# Designing a minibinder for a molybdopterin synthase sulfur carrier

The target is the sulfur carrier subunit of molybdopterin synthase from Planctomycetota.

Target sequence: MGRVADEGIMLQVKLFAQARQLAGSTQIELPWSDGQNVSRLKTELGQRCPALVPLIPSLLVAINNVYAANEAEIRCSDEVACFPPVSGG

The starting binder is helical, with 91 residues: QPEKDAKEIVKLLIKLFEKGDEAVEELASMFMTFVANGGRLSKKDLKKLARLFAKVIVKYGFDGILKILEKSKSKNYRELAKLVKEEMKKQ

The two are predicted to dock like this:
Amino acid sequence: MGRVADEGIMLQVKLFAQARQLAGSTQIELPWSDGQNVSRLKTELGQRCPALVPLIPSLLVAINNVYAANEAEIRCSDEVACFPPVSGG
Amino acid sequence: QPEKDAKEIVKLLIKLFEKGDEAVEELASMFMTFVANGGRLSKKDLKKLARLFAKVIVKYGFDGILKILEKSKSKNYRELAKLVKEEMKKQ
Repeated sequence: MGRVADEGIMLQVKLFAQARQLAGSTQIELPWSDGQNVSRLKTELGQRCPALVPLIPSLLVAINNVYAANEAEIRCSDEVACFPPVSGG
Repeated sequence: QPEKDAKEIVKLLIKLFEKGDEAVEELASMFMTFVANGGRLSKKDLKKLARLFAKVIVKYGFDGILKILEKSKSKNYRELAKLVKEEMKKQ
């Protein structure tokens, strides 16, 4: 019986500053899947919230309060936060 | 360990973010940019980051952030600490 969708693990992703403003929310829920990493997270963010797409390539990600590169693995229990970089403008 | 110093600061900024203060949001984004760039920003951006830190530290009484920066083994974090102290004198 296909209970996978009902028992799917949801990852809470906090959004800061311009990312929050573009998304219209302080956080987004994404399904967690085995092998999840920052790069896939960014792809899924853009799919879930198209308004974030222009920001995605430069988006900075922290996993459990530590800056994480695109290849960094995300576990189902991790806390994830996303920050746009701030250029000197 | 600059990564450990950054983690402690980021943890605090994320907690303060929940209070809805826009200055904390901007500080968190700008500090994350500083971390991602290996502790390097333009002089203009470093001064802006220092002003945001000074404002948040004075507003919330978080001298501990300044001490983390001052005691860091990273030269770039210690330089930021000097700039934060200079900005706090202007308050």

The target's site combines a hydrophobic patch (F16, L60, Y67, F83), polar N65 and R20, and a tail running from P84 to G89. All structures and outcomes here are model predictions, and none has been measured.

Each candidate carries binder mutations and is compared with the baseline, the best design so far.

## F17W/A28V/M30S

Problem: What does F17W/A28V/M30S, spanning helices 1 and 2, do?

Solution: It is predicted to weaken binding. Binder F17 and A28 rest on target F16, and M30 on target V86, but the candidate has no reliable placement. Crowding around target F16 or lost hydrophobic contact could each contribute.

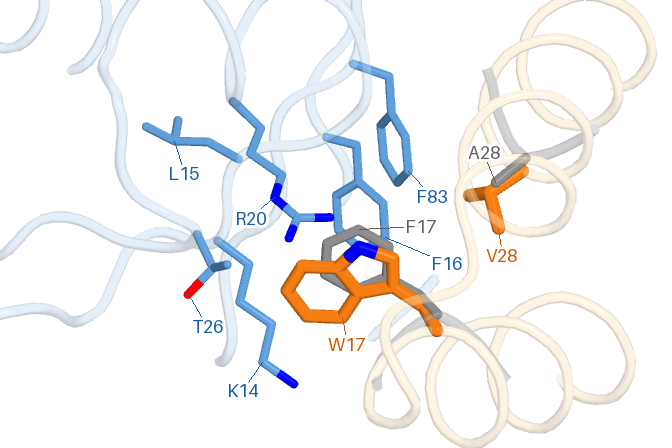
F17W and A28V near target F16 and F83, with old side chains gray, new ones orange and target residues blue. In every panel, a dashed line is a polar contact in that particular model; the text counts only contacts that most of the models share.

## M32Y

Problem: How does M32Y, in helix 2, fare?

Solution: It comes out behind in the prediction. The methionine lies against target L60, Y67 and F83, whereas tyrosine leaves the binding mode uncertain. A rigid ring may fit this patch less well than a flexible chain.

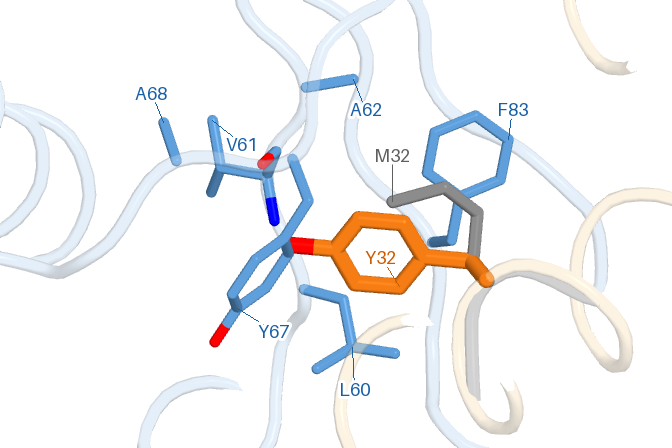
M32Y, overlaid on the earlier pose, near target L60, Y67 and F83.

## M32K/A36M/D45Y

Problem: What about M32K/A36M/D45Y, in helices 2 and 3?

Solution: The model finds binding less likely. Binder M32 and A36 share target L60 and Y67, and D45 hydrogen-bonds to the backbone of target G88. No dependable arrangement replaces these contacts. Charge on a hydrophobic patch is one suspect, added bulk another.

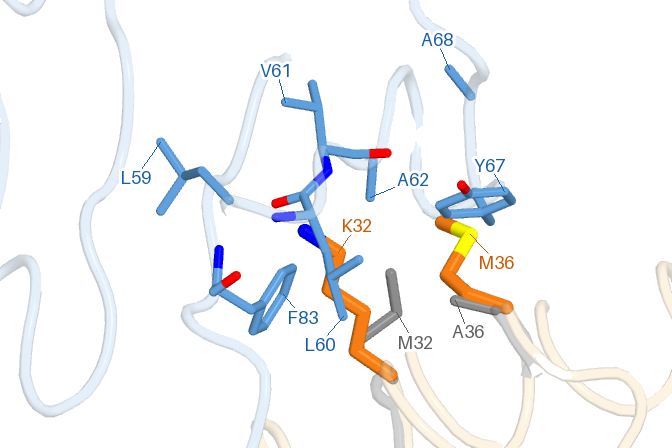
M32K and A36M, overlaid on the earlier pose, near target L60 and Y67.

## K11F/I14V/A36G

Problem: Does K11F/I14V/A36G, in helices 1 and 2, help?

Solution: It is inferior by the score, and its placement is unresolved. In the baseline, binder K11 touches target N65, I14 covers target F16 and F83, and A36 meets target L60 and Y67. Valine and glycine offer less hydrophobic surface, and glycine can loosen a helix.

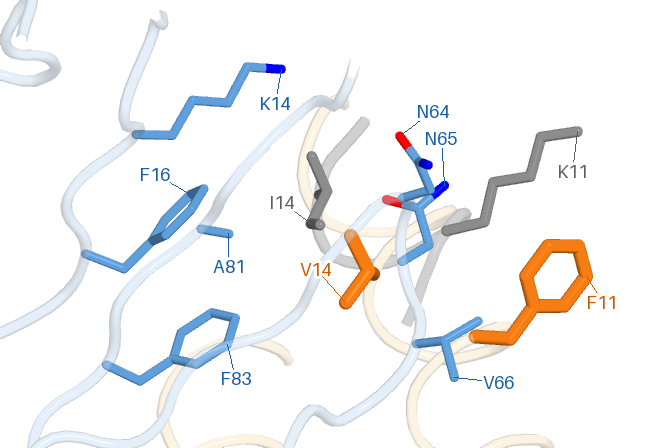
I14V and K11F near target F16, N65 and F83.

## A28W/M32W/A36M

Problem: How does helix 2 take A28W/M32W/A36M?

Solution: Predicted binding weakens. All three original side chains sit on the target's hydrophobic patch, and the model cannot settle how their larger replacements dock. Together they probably need more room than it offers.

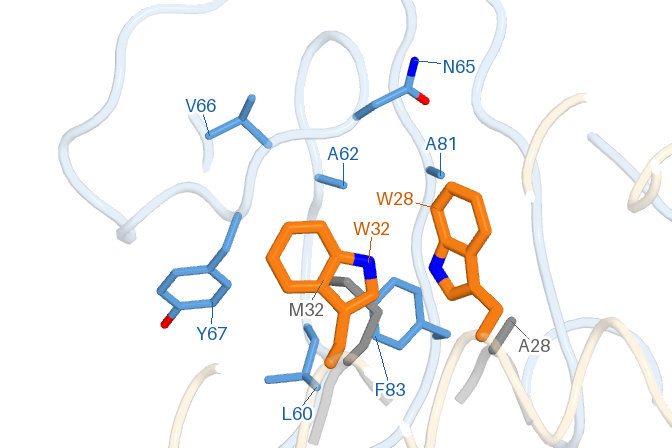
M32W and A28W near target L60, Y67 and F83.

## S29L

Problem: What follows from S29L, in helix 2?

Solution: The candidate falls behind in the prediction. The serine only grazes target F16, A17, F83, P84 and V86. Leucine might seem suited to such neighbors, yet it yields no trustworthy complex, suggesting the gap is too narrow.

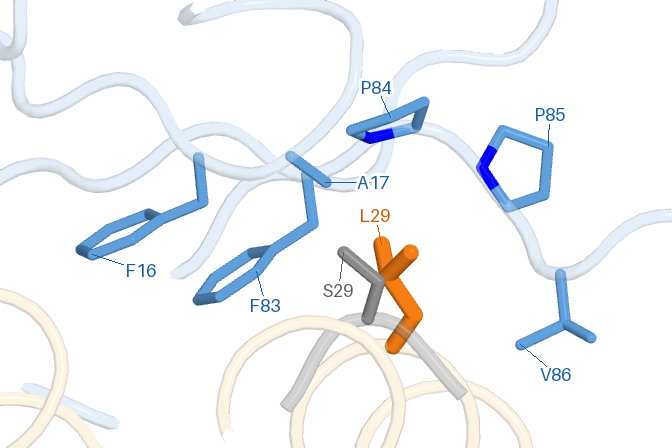
S29L near target F16, F83, P84 and V86.

## K7R/I14E/E18K

Problem: Is helix 1 better with K7R/I14E/E18K?

Solution: Binding is less likely, by the model, and the docking is uncertain. Binder K7 lies along target N65 and V66, while E18 has no stable partner. Placing glutamate where I14 meets target F16 and F83 is a plausible cost, though untested alone.

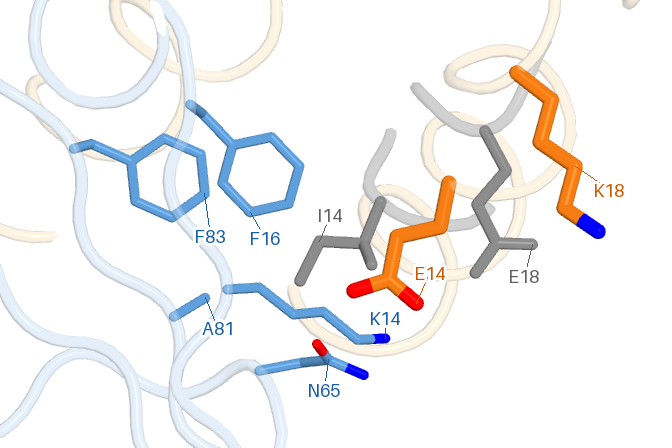
I14E and E18K near target K14, F16 and F83.

## M32F

Problem: How does M32F, in helix 2, compare?

Solution: It scores as inferior. Methionine's contacts with target L60, Y67 and F83 give way to an undetermined arrangement. Phenylalanine lacks tyrosine's hydroxyl, so ring shape is the likelier difficulty for both.

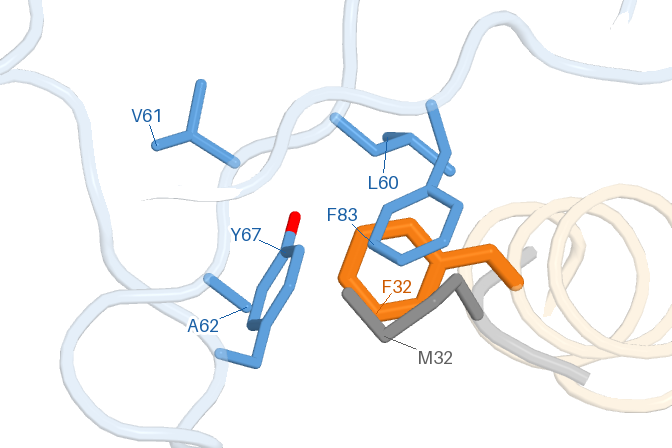
M32F near target L60, Y67 and F83.

## V10N/K11E/I14W

Problem: What happens with V10N/K11E/I14W, in helix 1?

Solution: Weaker binding is predicted, with no clear placement. Binder V10 and K11 flank target N65, and I14 lies on target F16 and F83. Polarity, charge and size change together, so the cause cannot be singled out.

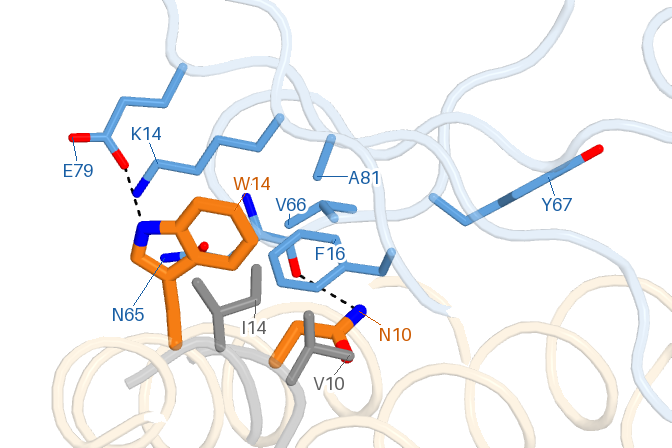
I14W and V10N near target F16, N65 and V66.

## M30V/M32W/D45L

Problem: Where does M30V/M32W/D45L, in helices 2 and 3, land?

Solution: It lands behind in the prediction, without a reliable complex. Valine shortens the side chain on target V86, tryptophan puts another ring at binder position 32, and leucine cannot make D45's hydrogen bond to target G88. Any of these could matter.

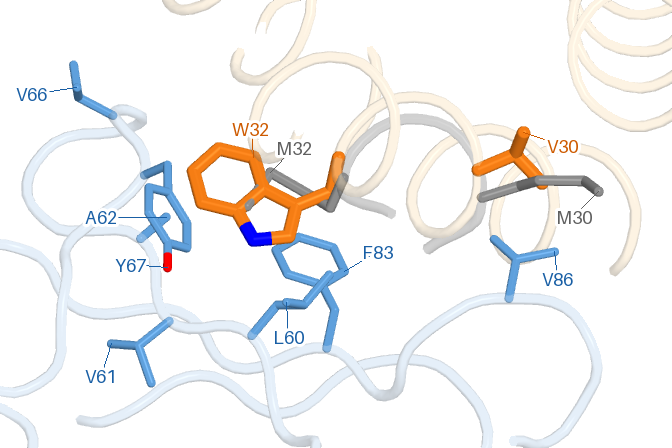
M32W and M30V near target Y67, F83 and V86.

## D45N

Problem: What does D45N, in helix 3, do?

Solution: It is predicted to strengthen binding and becomes the baseline. The side chain's hydrogen bond moves from the backbone of target G88 to that of S87. Binder L41 gains contact with target G89, while M32 loses target L60. A neutral amide can both donate and accept hydrogen bonds, which may suit the exposed tail.

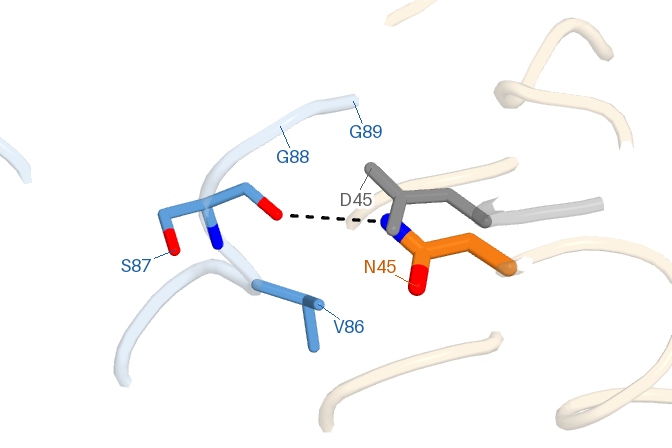
D45N near target S87, G88 and G89.

## I14P

Problem: How does I14P, in helix 1, fare?

Solution: It is far inferior by the score. The isoleucine contacts target K14, F16 and F83, but with proline the model finds no convincing placement. Proline probably both disrupts the helix and gives up hydrophobic coverage.

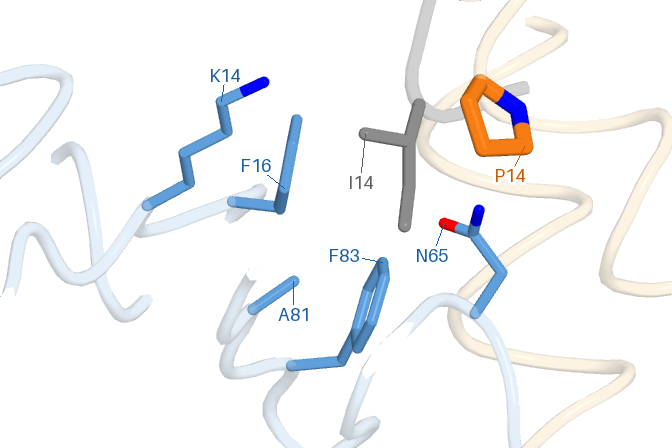
I14P near target K14, F16 and F83.

## L13I

Problem: Does L13I, in helix 1, make a difference?

Solution: The model rates it less likely to bind. Leucine just brushes target F16, and isoleucine has no persistent target contact. So small a change explains little, though isoleucine's branching near the backbone may disturb the binder's own packing.

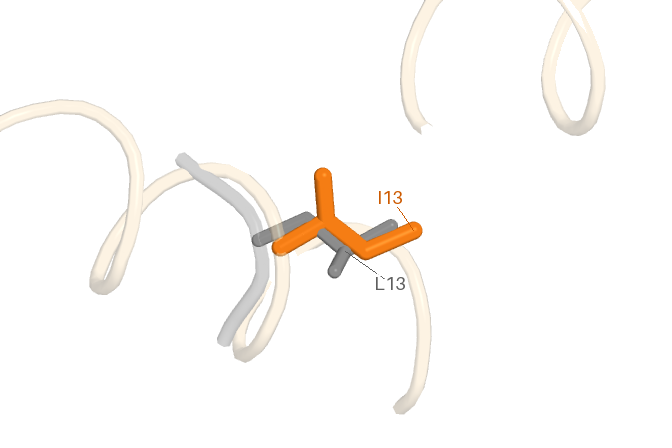
L13I, with no target residue close enough to draw.

## V10F/G20E/M32A

Problem: What comes of V10F/G20E/M32A, in helix 1, a loop and helix 2?

Solution: Predicted binding weakens sharply, and the docking is unresolved. Binder V10 touches target N65, while G20 has no steady partner. Alanine removes most of the side chain covering target Y67 and F83, a likely but unisolated cost.

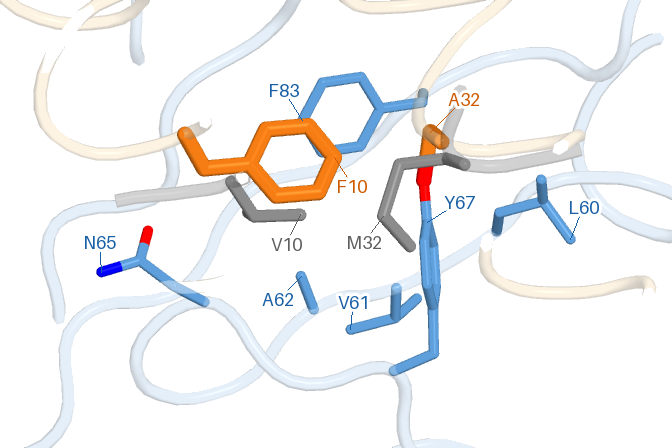
M32A and V10F near target N65, Y67 and F83.

## E3I/E25D/T33I

Problem: How does E3I/E25D/T33I, in helices 1 and 2, compare?

Solution: It comes out far behind in the prediction, with no dependable placement. Binder E3 skims target V66, and E25 bonds to target R20 and the A17 backbone. Aspartate keeps that charge with shorter reach, whereas isoleucine cannot reproduce T33's hydrogen bond to the target V86 backbone, which may matter more.

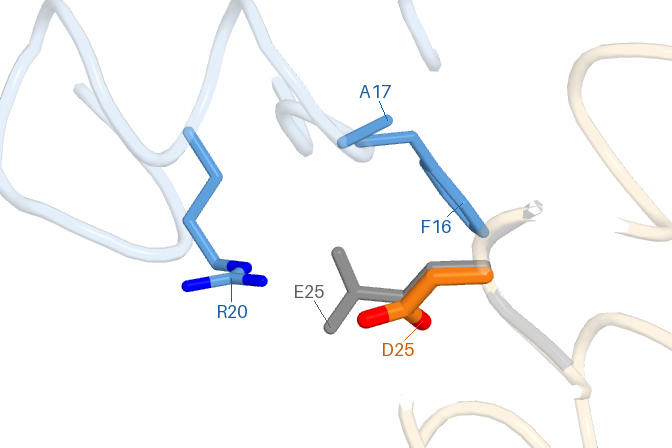
E25D, overlaid on the earlier pose, near target A17 and R20.

## K7R/K11Q/S29F

Problem: What about K7R/K11Q/S29F, in helices 1 and 2?

Solution: Binding is much less likely, by the model, and the arrangement is uncertain. Both lysines contact target N65, and S29 sits lightly beside target F83 and P84. Phenylalanine may crowd that gap, as leucine seemed to, although the lysine mutations could contribute.

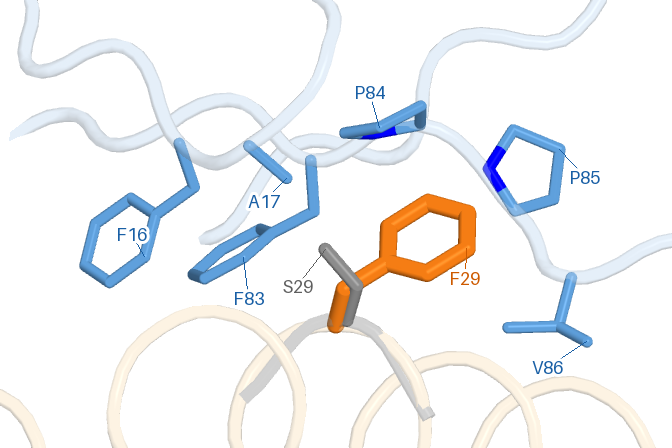
S29F, overlaid on the earlier pose, near target F16, F83 and P84.

## F17Q/G20E/K71N

Problem: What does F17Q/G20E/K71N, in helix 1, a loop and helix 4, do?

Solution: It is predicted to strengthen binding greatly and becomes the baseline. Glutamine keeps phenylalanine's contacts with target F16 and T26 and adds hydrogen bonds to the backbones of target L15 and T26. Binder E3 also settles against target V66, and I14 reaches target A81.

An amide suits exposed backbone, so F17Q is the most visible explanation. Binder positions 20 and 71 have no steady target contact before or after, but could act through the fold, so the credit stays shared.

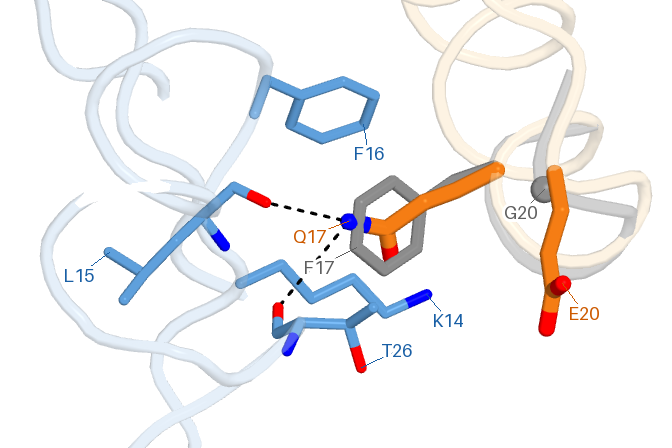
F17Q and G20E, with target L15, F16 and T26.

## V10F/E25D/M30Y

Problem: How does V10F/E25D/M30Y, in helices 1 and 2, fare?

Solution: It is inferior by the score. Binder F10 keeps target N65 and adds F83, D25 retains the bonds to target A17 and R20, and Y30 stays on target V86. Binder Q17 gains target K14 and M32 gains target L60 and A62, while K11 loses target N65. These contacts do not explain the decline: touching more of the target need not improve the prediction.

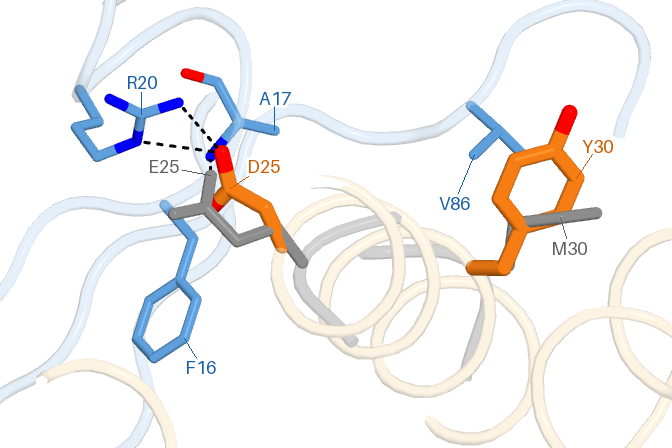
E25D and M30Y near target A17, R20 and V86.

## The final design

The best design is F17Q/G20E/D45N/K71N, far superior to the start by the score, with a confidently modelled interface.

Final sequence: QPEKDAKEIVKLLIKLQEKEDEAVEELASMFMTFVANGGRLSKKNLKKLARLFAKVIVKYGFDGILKILENSKSKNYRELAKLVKEEMKKQ

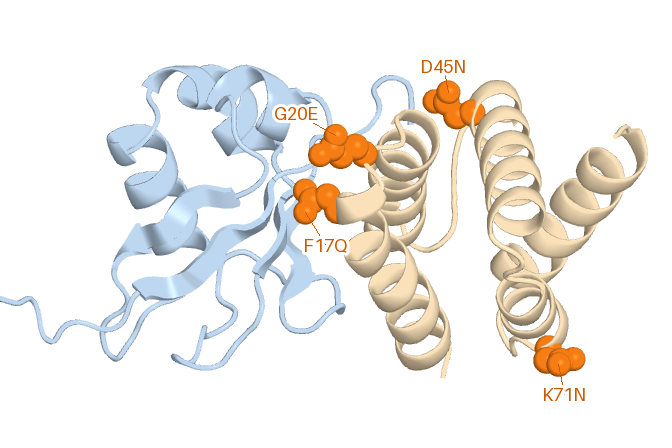
The final complex, with the target pale blue, the binder pale orange and side chains that differ from the start as orange spheres.

## What the target wants

On the target's hydrophobic patch, the predictions favor small or medium nonpolar side chains. Binder I14 and A28 cover target F16 and F83, flexible M32 lies on target Y67 and F83, and small A36 meets target L60 and Y67. Nearby, binder M30 rests on target V86, and K7, V10 and K11 surround target N65.

Around the patch, they favor polar groups that pair with the target's backbone: binder Q17 with target L15 and T26, S29 with target P84, T33 with target V86, and N45 with target S87. Acidic binder E25 pairs with target A17 and R20, while binder L41 and S42 hold target G89.

Single mutations argue against aromatic rings at binder position 32, leucine at 29, proline at 14 and isoleucine at 13. Combined mutations suggest, less firmly, avoiding charge or extra bulk on the patch and preserving the hydrogen bonds to the target's tail.